The target is a bacterial peptidase A2 domain-containing protein.

Target sequence: MKTYAEQSPYWDTTISPAKSQGEILELLTDFGADATMIGQGESHGQFAWMVRFGWLGRSYRFVFTPLQLQSPGKLYTISGKRLSAEDRARQQMGRIALNFVKAILTAAQMDPDALFGFLELPGARPGSAVPATAAELDVSVLISASSDLFILPAPHGEDSSN

Starting minibinder: MFALLEIDNGETALILAKSIDRAVDTVDYFFARDGIDWELLAASDDTRRLRAWRRGDRENYSNPVLRVLN

The predicted pose of the binder on its target:
Amino acid sequence: MKTYAEQSPYWDTTISPAKSQGEILELLTDFGADATMIGQGESHGQFAWMVRFGWLGRSYRFVFTPLQLQSPGKLYTISGKRLSAEDRARQQMGRIALNFVKAILTAAQMDPDALFGFLELPGARPGSAVPATAAELDVSVLISASSDLFILPAPHGEDSSN
Amino acid sequence: MFALLEIDNGETALILAKSIDRAVDTVDYFFARDGIDWELLAASDDTRRLRAWRRGDRENYSNPVLRVLN
Repeated sequence: MKTYAEQSPYWDTTISPAKSQGEILELLTDFGADATMIGQGESHGQFAWMVRFGWLGRSYRFVFTPLQLQSPGKLYTISGKRLSAEDRARQQMGRIALNFVKAILTAAQMDPDALFGFLELPGARPGSAVPATAAELDVSVLISASSDLFILPAPHGEDSSN
Repeated sequence: MFALLEIDNGETALILAKSIDRAVDTVDYFFARDGIDWELLAASDDTRRLRAWRRGDRENYSNPVLRVLN
């Protein structure tokens, strides 16, 4: 079940998307990224940010899209400026993205595997201008190929005498 | 410094780098990973802007650099 932008955190933000992008790039650089870029565009009519950064010889990607609007096209006046619902959702998306980056980079300081799902993999994908990330792969294939990297827990219910 | 990349297809990207030359290196870093041949058309320290043309197949010219949903 999707949560609408109008009922989600940061809906009332007045902070511009550009300011949020700058803060994200500064966080990535302070974390140790040696290349950072936030792309902004549309694909199939959907606004998106693609946050990319290089770190320790690897490339990572976060993708953010605005939350679904309950009232698309509605107009608001905030601080004397008229904003569409789409403009508000894009500002909101920026604050959500910033908080996500803060959290995931903190987690990565504790465990670099926190970033694994966002790792860009070599090879082109048909119909895409960017490579796949690890999260887009079947986990079973990754475990198979990298068994030395994981200590598998004992399966729950090993005792199947029931 | 913040630099704005503008692609000829209308897409943009914000880059944080120490100089415009390092911002060009950032673009090259990511476009190389994408397998994109590209050409720098203009770079200006004054405006902190880069303009670039992507050379790919004809489908890539009409596709955004930032295609995130297919």

All structures and outcomes here are model predictions, and experiments might show something different.

## Mutant 1

If we change the binder's phenylalanine 2 to valine, leucine 5 to phenylalanine and asparagine 70 to methionine, does binding suffer?

Prediction: Yes, severely, and no reliable pose remains. Phe2 rests on the target's Gly22, Leu25 and Glu26, while the other two only graze the target. The smaller valine may cover that helix poorly, but no substitution is isolated.

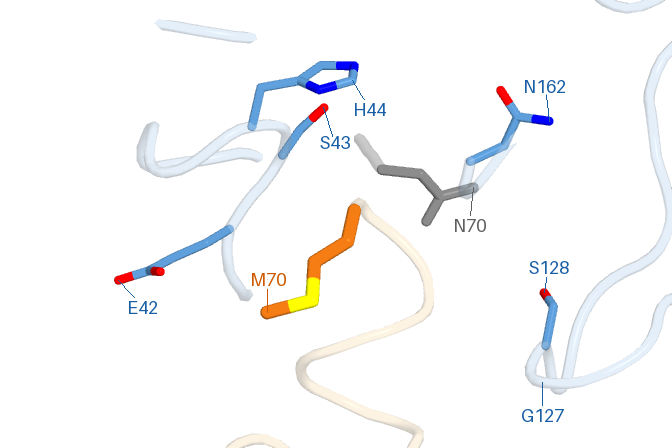
Asparagine 70 to methionine near target His44, with the old side chain gray, the new one orange and target residues blue. Only one of the repeated predictions is pictured each time, with dashes for its possible hydrogen bonds; the text follows the consensus of the predictions, so the two can differ.

## Mutant 2

With aspartate 34 to valine and arginine 54 to valine, does the binder become less sticky?

Prediction: Yes, much less, with no dependable pose. Binder Arg54 has no steady target contact, but Asp34 forms a salt bridge with the target's Arg52, which uncharged valine cannot replace.

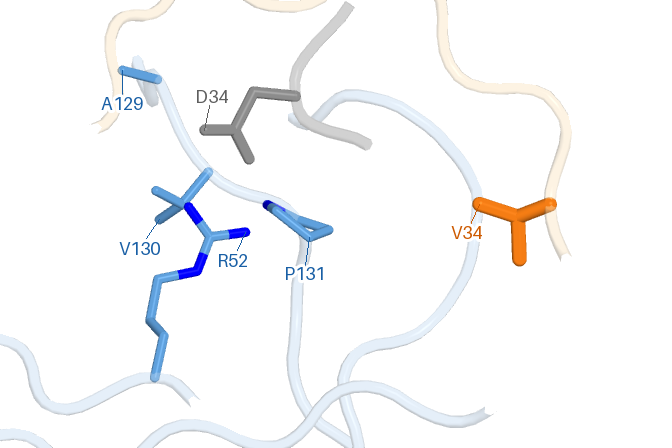
Aspartate 34 to valine, laid onto the earlier pose near target Arg52 and Val130.

## Mutant 3

Do leucine 16 to tryptophan, phenylalanine 30 to leucine and leucine 69 to glutamate improve or worsen binding?

Prediction: They worsen it greatly, leaving the pose uncertain. Binder Leu16 touches target Leu25 and Glu26, and Phe30 spans target Ala35, Thr36, Met37, Arg52 and Phe53. Tryptophan may crowd the first site, and leucine may underfill the second. Leu69 has no steady contact to lose.

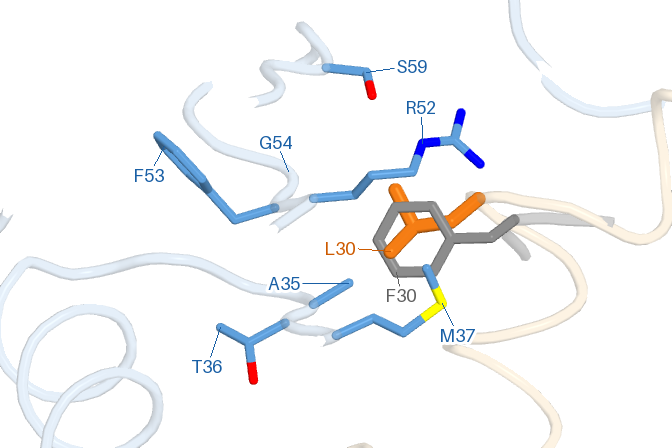
Phenylalanine 30 to leucine beside target Met37, Arg52 and Phe53.

## Mutant 4

Would you expect phenylalanine 2 to asparagine and serine 62 to glutamine to destabilise the complex?

Prediction: No, it is greatly stabilised, and both substitutions pass into the running best. Asn2 gives up the helix contacts, but the longer Gln62 reaches target Leu152. The pose shifts: binder Tyr29 gains target Ser59 and a hydrogen bond to the Arg58 backbone, while binder Arg54 meets target Ala129. These gains may outweigh the lost ring.

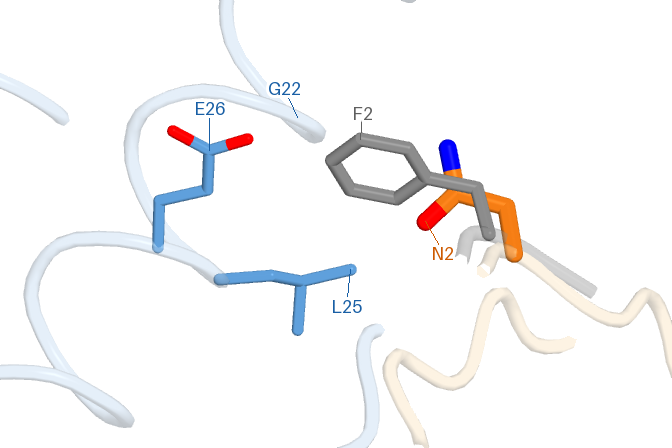
Phenylalanine 2 to asparagine beside target Gly22, Leu25 and Glu26.

## Mutant 5

Does the mutant with valine 27 to isoleucine and tyrosine 61 to proline gain or lose affinity?

Prediction: It loses a great deal. Neither position steadily touches the target, before or after, so the effect seems indirect. Proline may distort its loop: the pose shifts, and binder Glu11, Tyr29 and Arg54 lose target Gly41, Ser59 and Pro155, respectively.

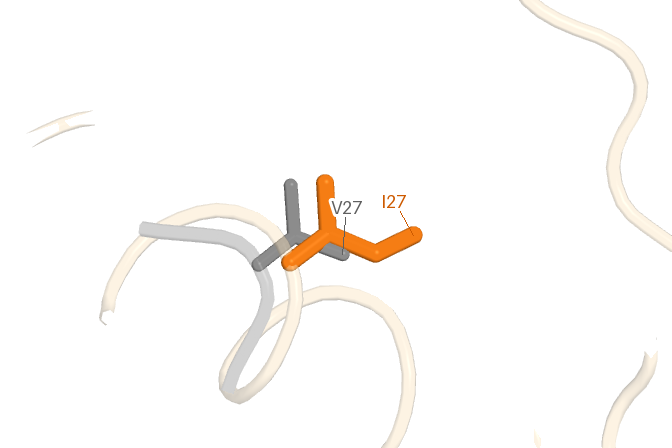
Valine 27 to isoleucine, with no target residue close enough to draw.

## Mutant 6

If we make glutamate 11 to valine and aspartate 34 to asparagine, does binding suffer?

Prediction: Yes, heavily, and the binder finds no convincing pose. Its Glu11 lies against target Gly41 and Phe150. Asparagine keeps the shape of Asp34 but lacks the charge that pairs with target Arg52, a plausible part of the loss.

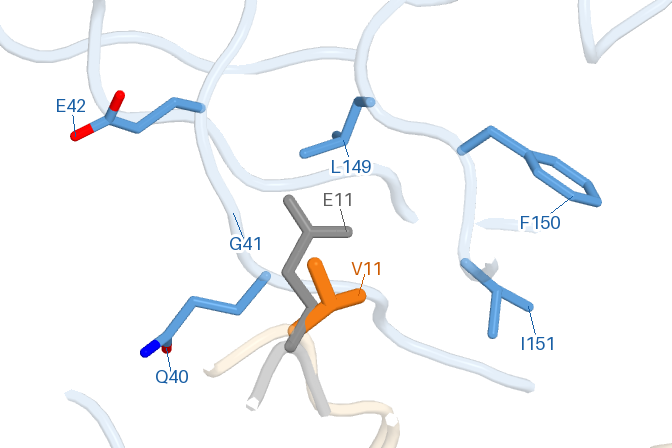
Glutamate 11 to valine near target Gly41 and Phe150.

## Mutant 7

Is the binder less sticky with isoleucine 7 to glycine, arginine 33 to leucine and aspartate 34 to glutamate?

Prediction: Yes, far less, with no trustworthy pose. Glycine removes the side chain touching target Ile151, and leucine cannot keep Arg33's hydrogen bond to target Ser59. Glutamate preserves the charge facing target Arg52 but is longer. Any of these could contribute.

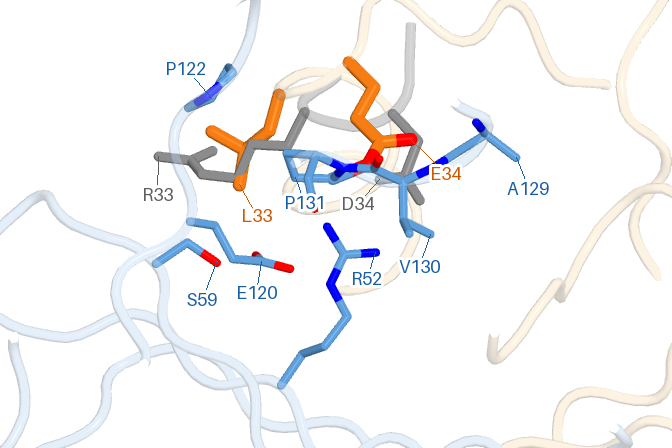
Aspartate 34 to glutamate and arginine 33 to leucine near target Arg52 and Ser59.

## Mutant 8

Do isoleucine 7 to lysine and leucine 16 to asparagine strengthen or weaken binding?

Prediction: Neither; they look about neutral and are not kept. Lys7 loses target Ile151. Asn16 keeps target Leu25 and trades packing on Glu26 for a hydrogen bond to Thr29, which may offset the losses.

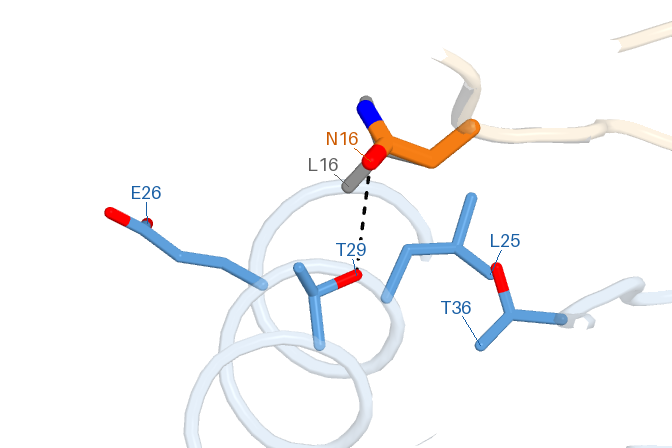
Leucine 16 to asparagine beside target Leu25, Glu26 and Thr29.

## Mutant 9

Would threonine 12 to leucine, phenylalanine 30 to histidine and arginine 54 to phenylalanine destabilise the complex?

Prediction: Yes, greatly, and no pose is secure. Binder Thr12 bonds to target Gln40 through its backbone, which leucine could also do. Polar histidine may suit target Met37 and Phe53 poorly, and phenylalanine cannot supply Arg54's hydrogen bond to the target's Pro153 backbone.

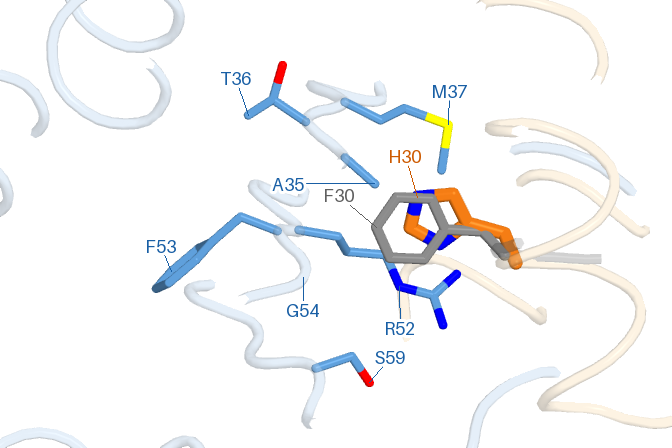
Phenylalanine 30 to histidine, laid onto the earlier pose near target Met37 and Phe53.

## Mutant 10

Is affinity gained or lost with leucine 16 to valine, phenylalanine 31 to valine and aspartate 34 to glycine?

Prediction: Much is lost, along with any reliable pose. The valines shorten side chains touching target Leu25, Glu26 and Ile151. Glycine removes the salt bridge to target Arg52 and may loosen the binder's helix.

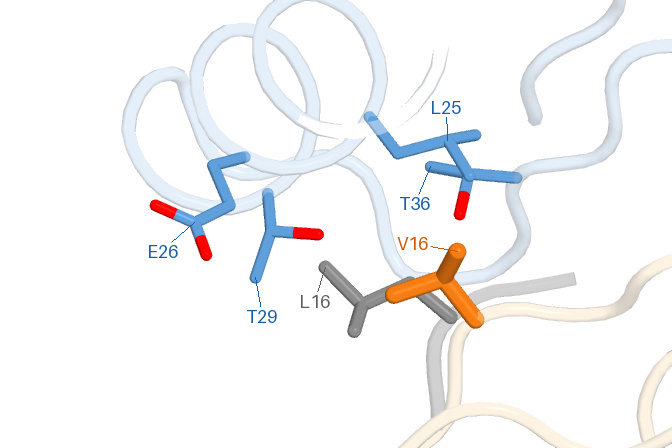
Leucine 16 to valine, laid onto the earlier pose near target Leu25 and Glu26.

## Mutant 11

If we introduce glutamate 11 to glutamine and threonine 26 to asparagine, does binding suffer?

Prediction: Yes, it weakens. Gln11 loses target Phe150 and only brushes Gln40, Gly41 and Glu42. Asn26 keeps target Ala35 and adds a hydrogen bond to the Thr36 backbone, but binder Tyr29 loses its bond to target Arg58. The new bond apparently does not compensate.

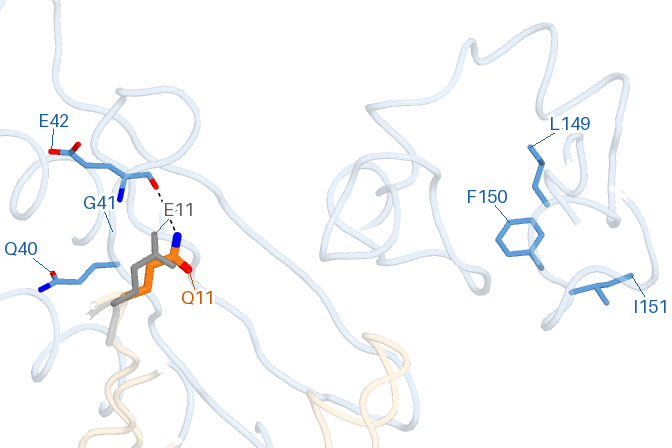
Glutamate 11 to glutamine near target Gly41, Glu42 and Phe150.

## Mutant 12

With glutamate 11 to valine and tyrosine 29 to tryptophan, is the binder less sticky?

Prediction: Yes, less sticky. Val11 exchanges target Gly41 and Phe150 for Ile151. Trp29 still covers target Ala35, Gly54 and Ser59 but loses the hydrogen bond to Arg58. Since a pose survives with Val11 here, losing Asp34 probably contributes to mutant 6's larger fall.

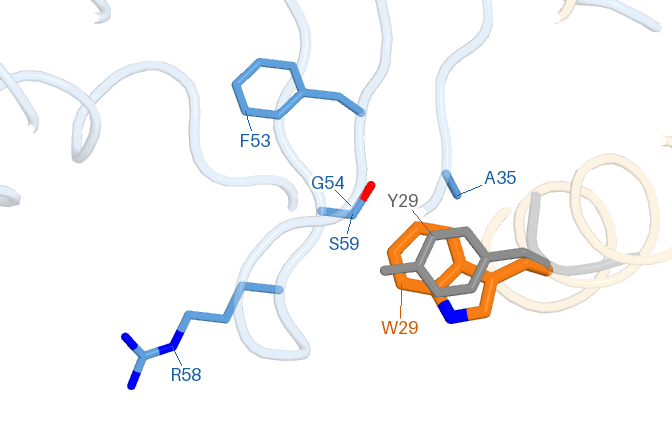
Tyrosine 29 to tryptophan beside target Ala35, Gly54 and Ser59.

## Mutant 13

Do isoleucine 7 to phenylalanine, alanine 13 to valine and isoleucine 36 to leucine help or hurt binding?

Prediction: They hurt it badly. Phe7 and Leu36 lose target Ile151 and Leu152, respectively. Val13 keeps target Met37 and adds Gly39, but its bulk may displace binder Ile15, which loses Met37. Binder Tyr29 also loses target Arg58 and Ser59.

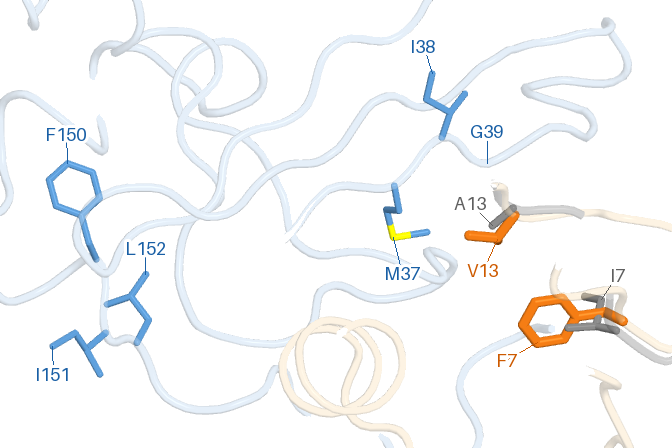
Alanine 13 to valine and isoleucine 7 to phenylalanine near target Met37, Gly39 and Ile151.

## Mutant 14

Would you expect asparagine 2 to phenylalanine, valine 27 to isoleucine and proline 64 to methionine to destabilise the complex?

Prediction: No, it is stabilised, and all three enter the running best. Phe2 again covers target Gly22, Leu25 and Glu26, and Met64 reaches target Leu152, so added hydrophobic packing is a likely explanation. Binder Leu16 gains a backbone hydrogen bond to target Thr36, although Tyr29 loses its bond to target Arg58. Ile27 makes no steady contact, and its presence here points to proline as the trouble in mutant 5.

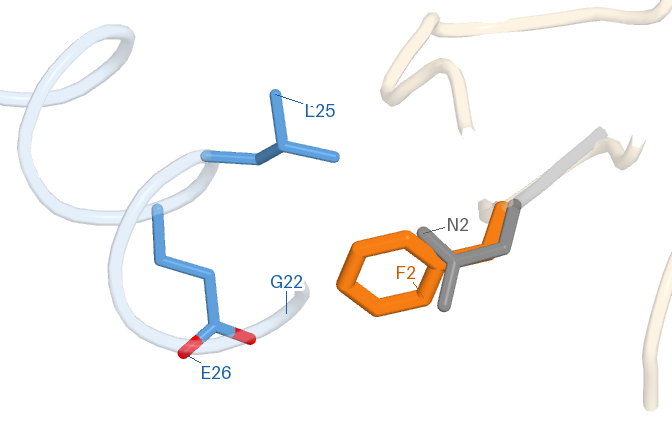
Asparagine 2 to phenylalanine beside target Gly22, Leu25 and Glu26.

## Mutant 15

Does the mutant with asparagine 9 to phenylalanine and tyrosine 29 to asparagine gain or lose affinity?

Prediction: It loses affinity. Phe9 gives up a faint contact with target Ile151. Small Asn29 barely reaches target Ala35 and loses Gly54 and Ser59, suggesting that this patch needs a ring. Binder Arg33 also approaches the like-charged target Arg52, and Leu16 loses its bond to target Thr36.

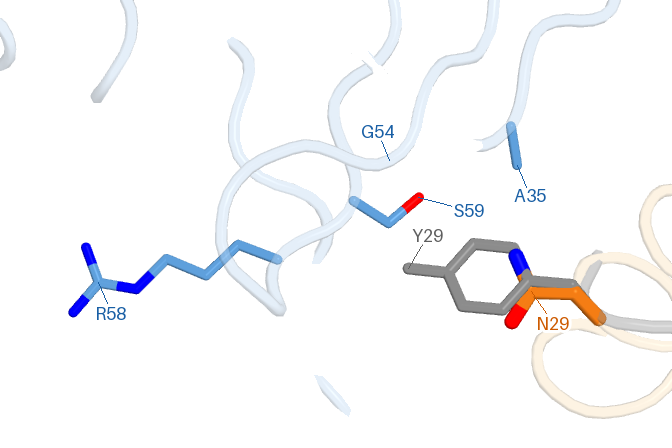
Tyrosine 29 to asparagine near target Ala35, Gly54 and Ser59.

## Mutant 16

If we make leucine 16 to glutamine and tyrosine 29 to tryptophan, does binding suffer?

Prediction: Yes, it declines. Gln16 keeps target Leu25 and Glu26 and bonds to Thr29, but the backbone hydrogen bond to Thr36 goes. Trp29 touches the same target residues as tyrosine, so the contacts explain little beyond that exchange of bonds.

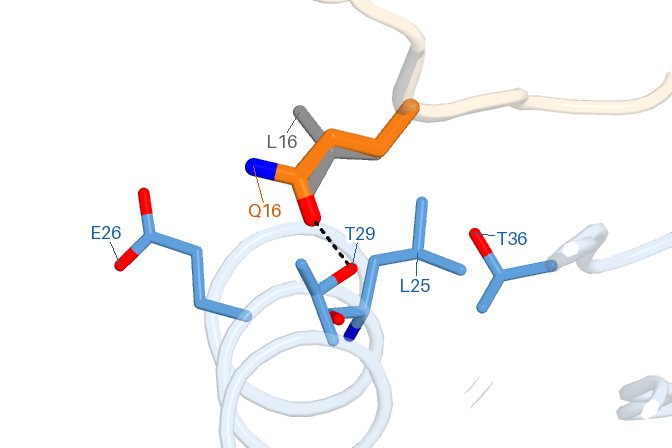
Leucine 16 to glutamine beside target Leu25, Glu26 and Thr29.

## Mutant 17

Do glutamate 11 to proline, tyrosine 29 to phenylalanine and arginine 54 to glutamate make the binder less sticky?

Prediction: Yes, far less, and the pose shifts. Pro11 meets target Ile151 and Leu152, losing Gly41 and the hydrogen bond to the Phe150 backbone. Glu54 leaves target Ala129 for a backbone bond to Ser16, and binder Leu16 loses its bond to target Thr36. Phe29 keeps tyrosine's contacts, making it the least likely cause.

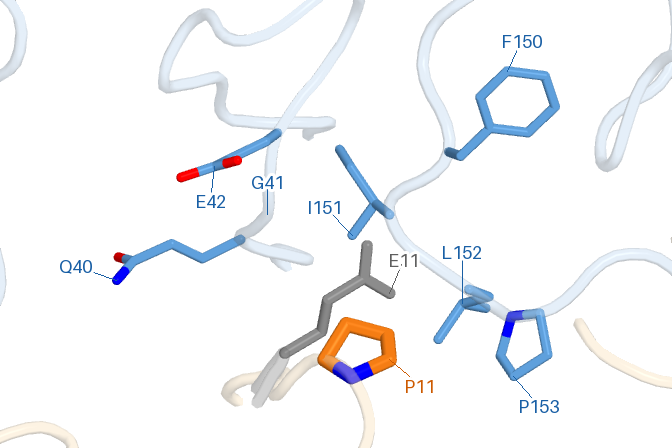
Glutamate 11 to proline near target Gly41, Phe150 and Ile151.

## What the target wants

The overall best is mutant 14, predicted to bind far better than the start. Its net substitutions are valine 27 to isoleucine, serine 62 to glutamine and proline 64 to methionine.

Final sequence: MFALLEIDNGETALILAKSIDRAVDTIDYFFARDGIDWELLAASDDTRRLRAWRRGDRENYQNMVLRVLN

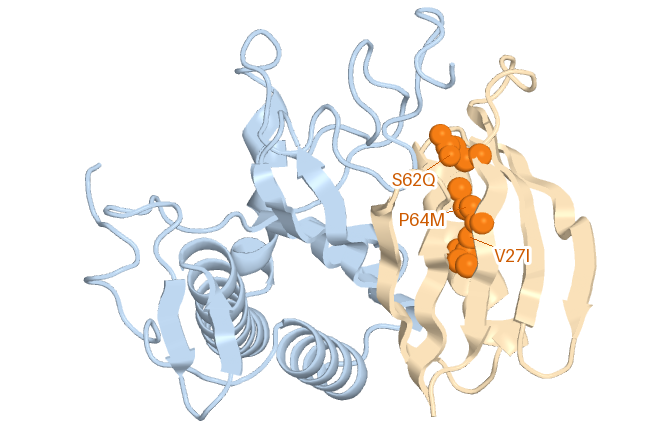
The final complex, with the target pale blue, the binder pale orange and side chains that differ from the start as orange spheres.

The predictions favor a binder strand whose Thr12, Leu14 and Leu16 make backbone hydrogen bonds to target Gln40, Ile38 and Thr36, with small Ala13 and hydrophobic Ile15 against target Met37. Binder Phe2, Leu14 and Leu16 cover the target helix around Leu25, although asparagine can be accommodated at 2 or 16.

On the binder's helix, they favor tyrosine at 29 over target Ala35, Gly54 and Ser59, phenylalanine at 30 against target Met37 and Phe53, and aspartate at 34 opposite target Arg52. Binder Glu11 and Arg54 supply hydrogen bonds to the target's Phe150 and Ala129 backbones. Hydrophobic Ile7 and Phe31 meet target Ile151, while Ile36 and the long side chains at 62 and 64 meet target Leu152.

They disfavor replacing binder Glu11, Tyr29, Phe30, Asp34 or Arg54, and putting proline at 11 or 61. Because every mutant combines substitutions, these preferences remain inferences.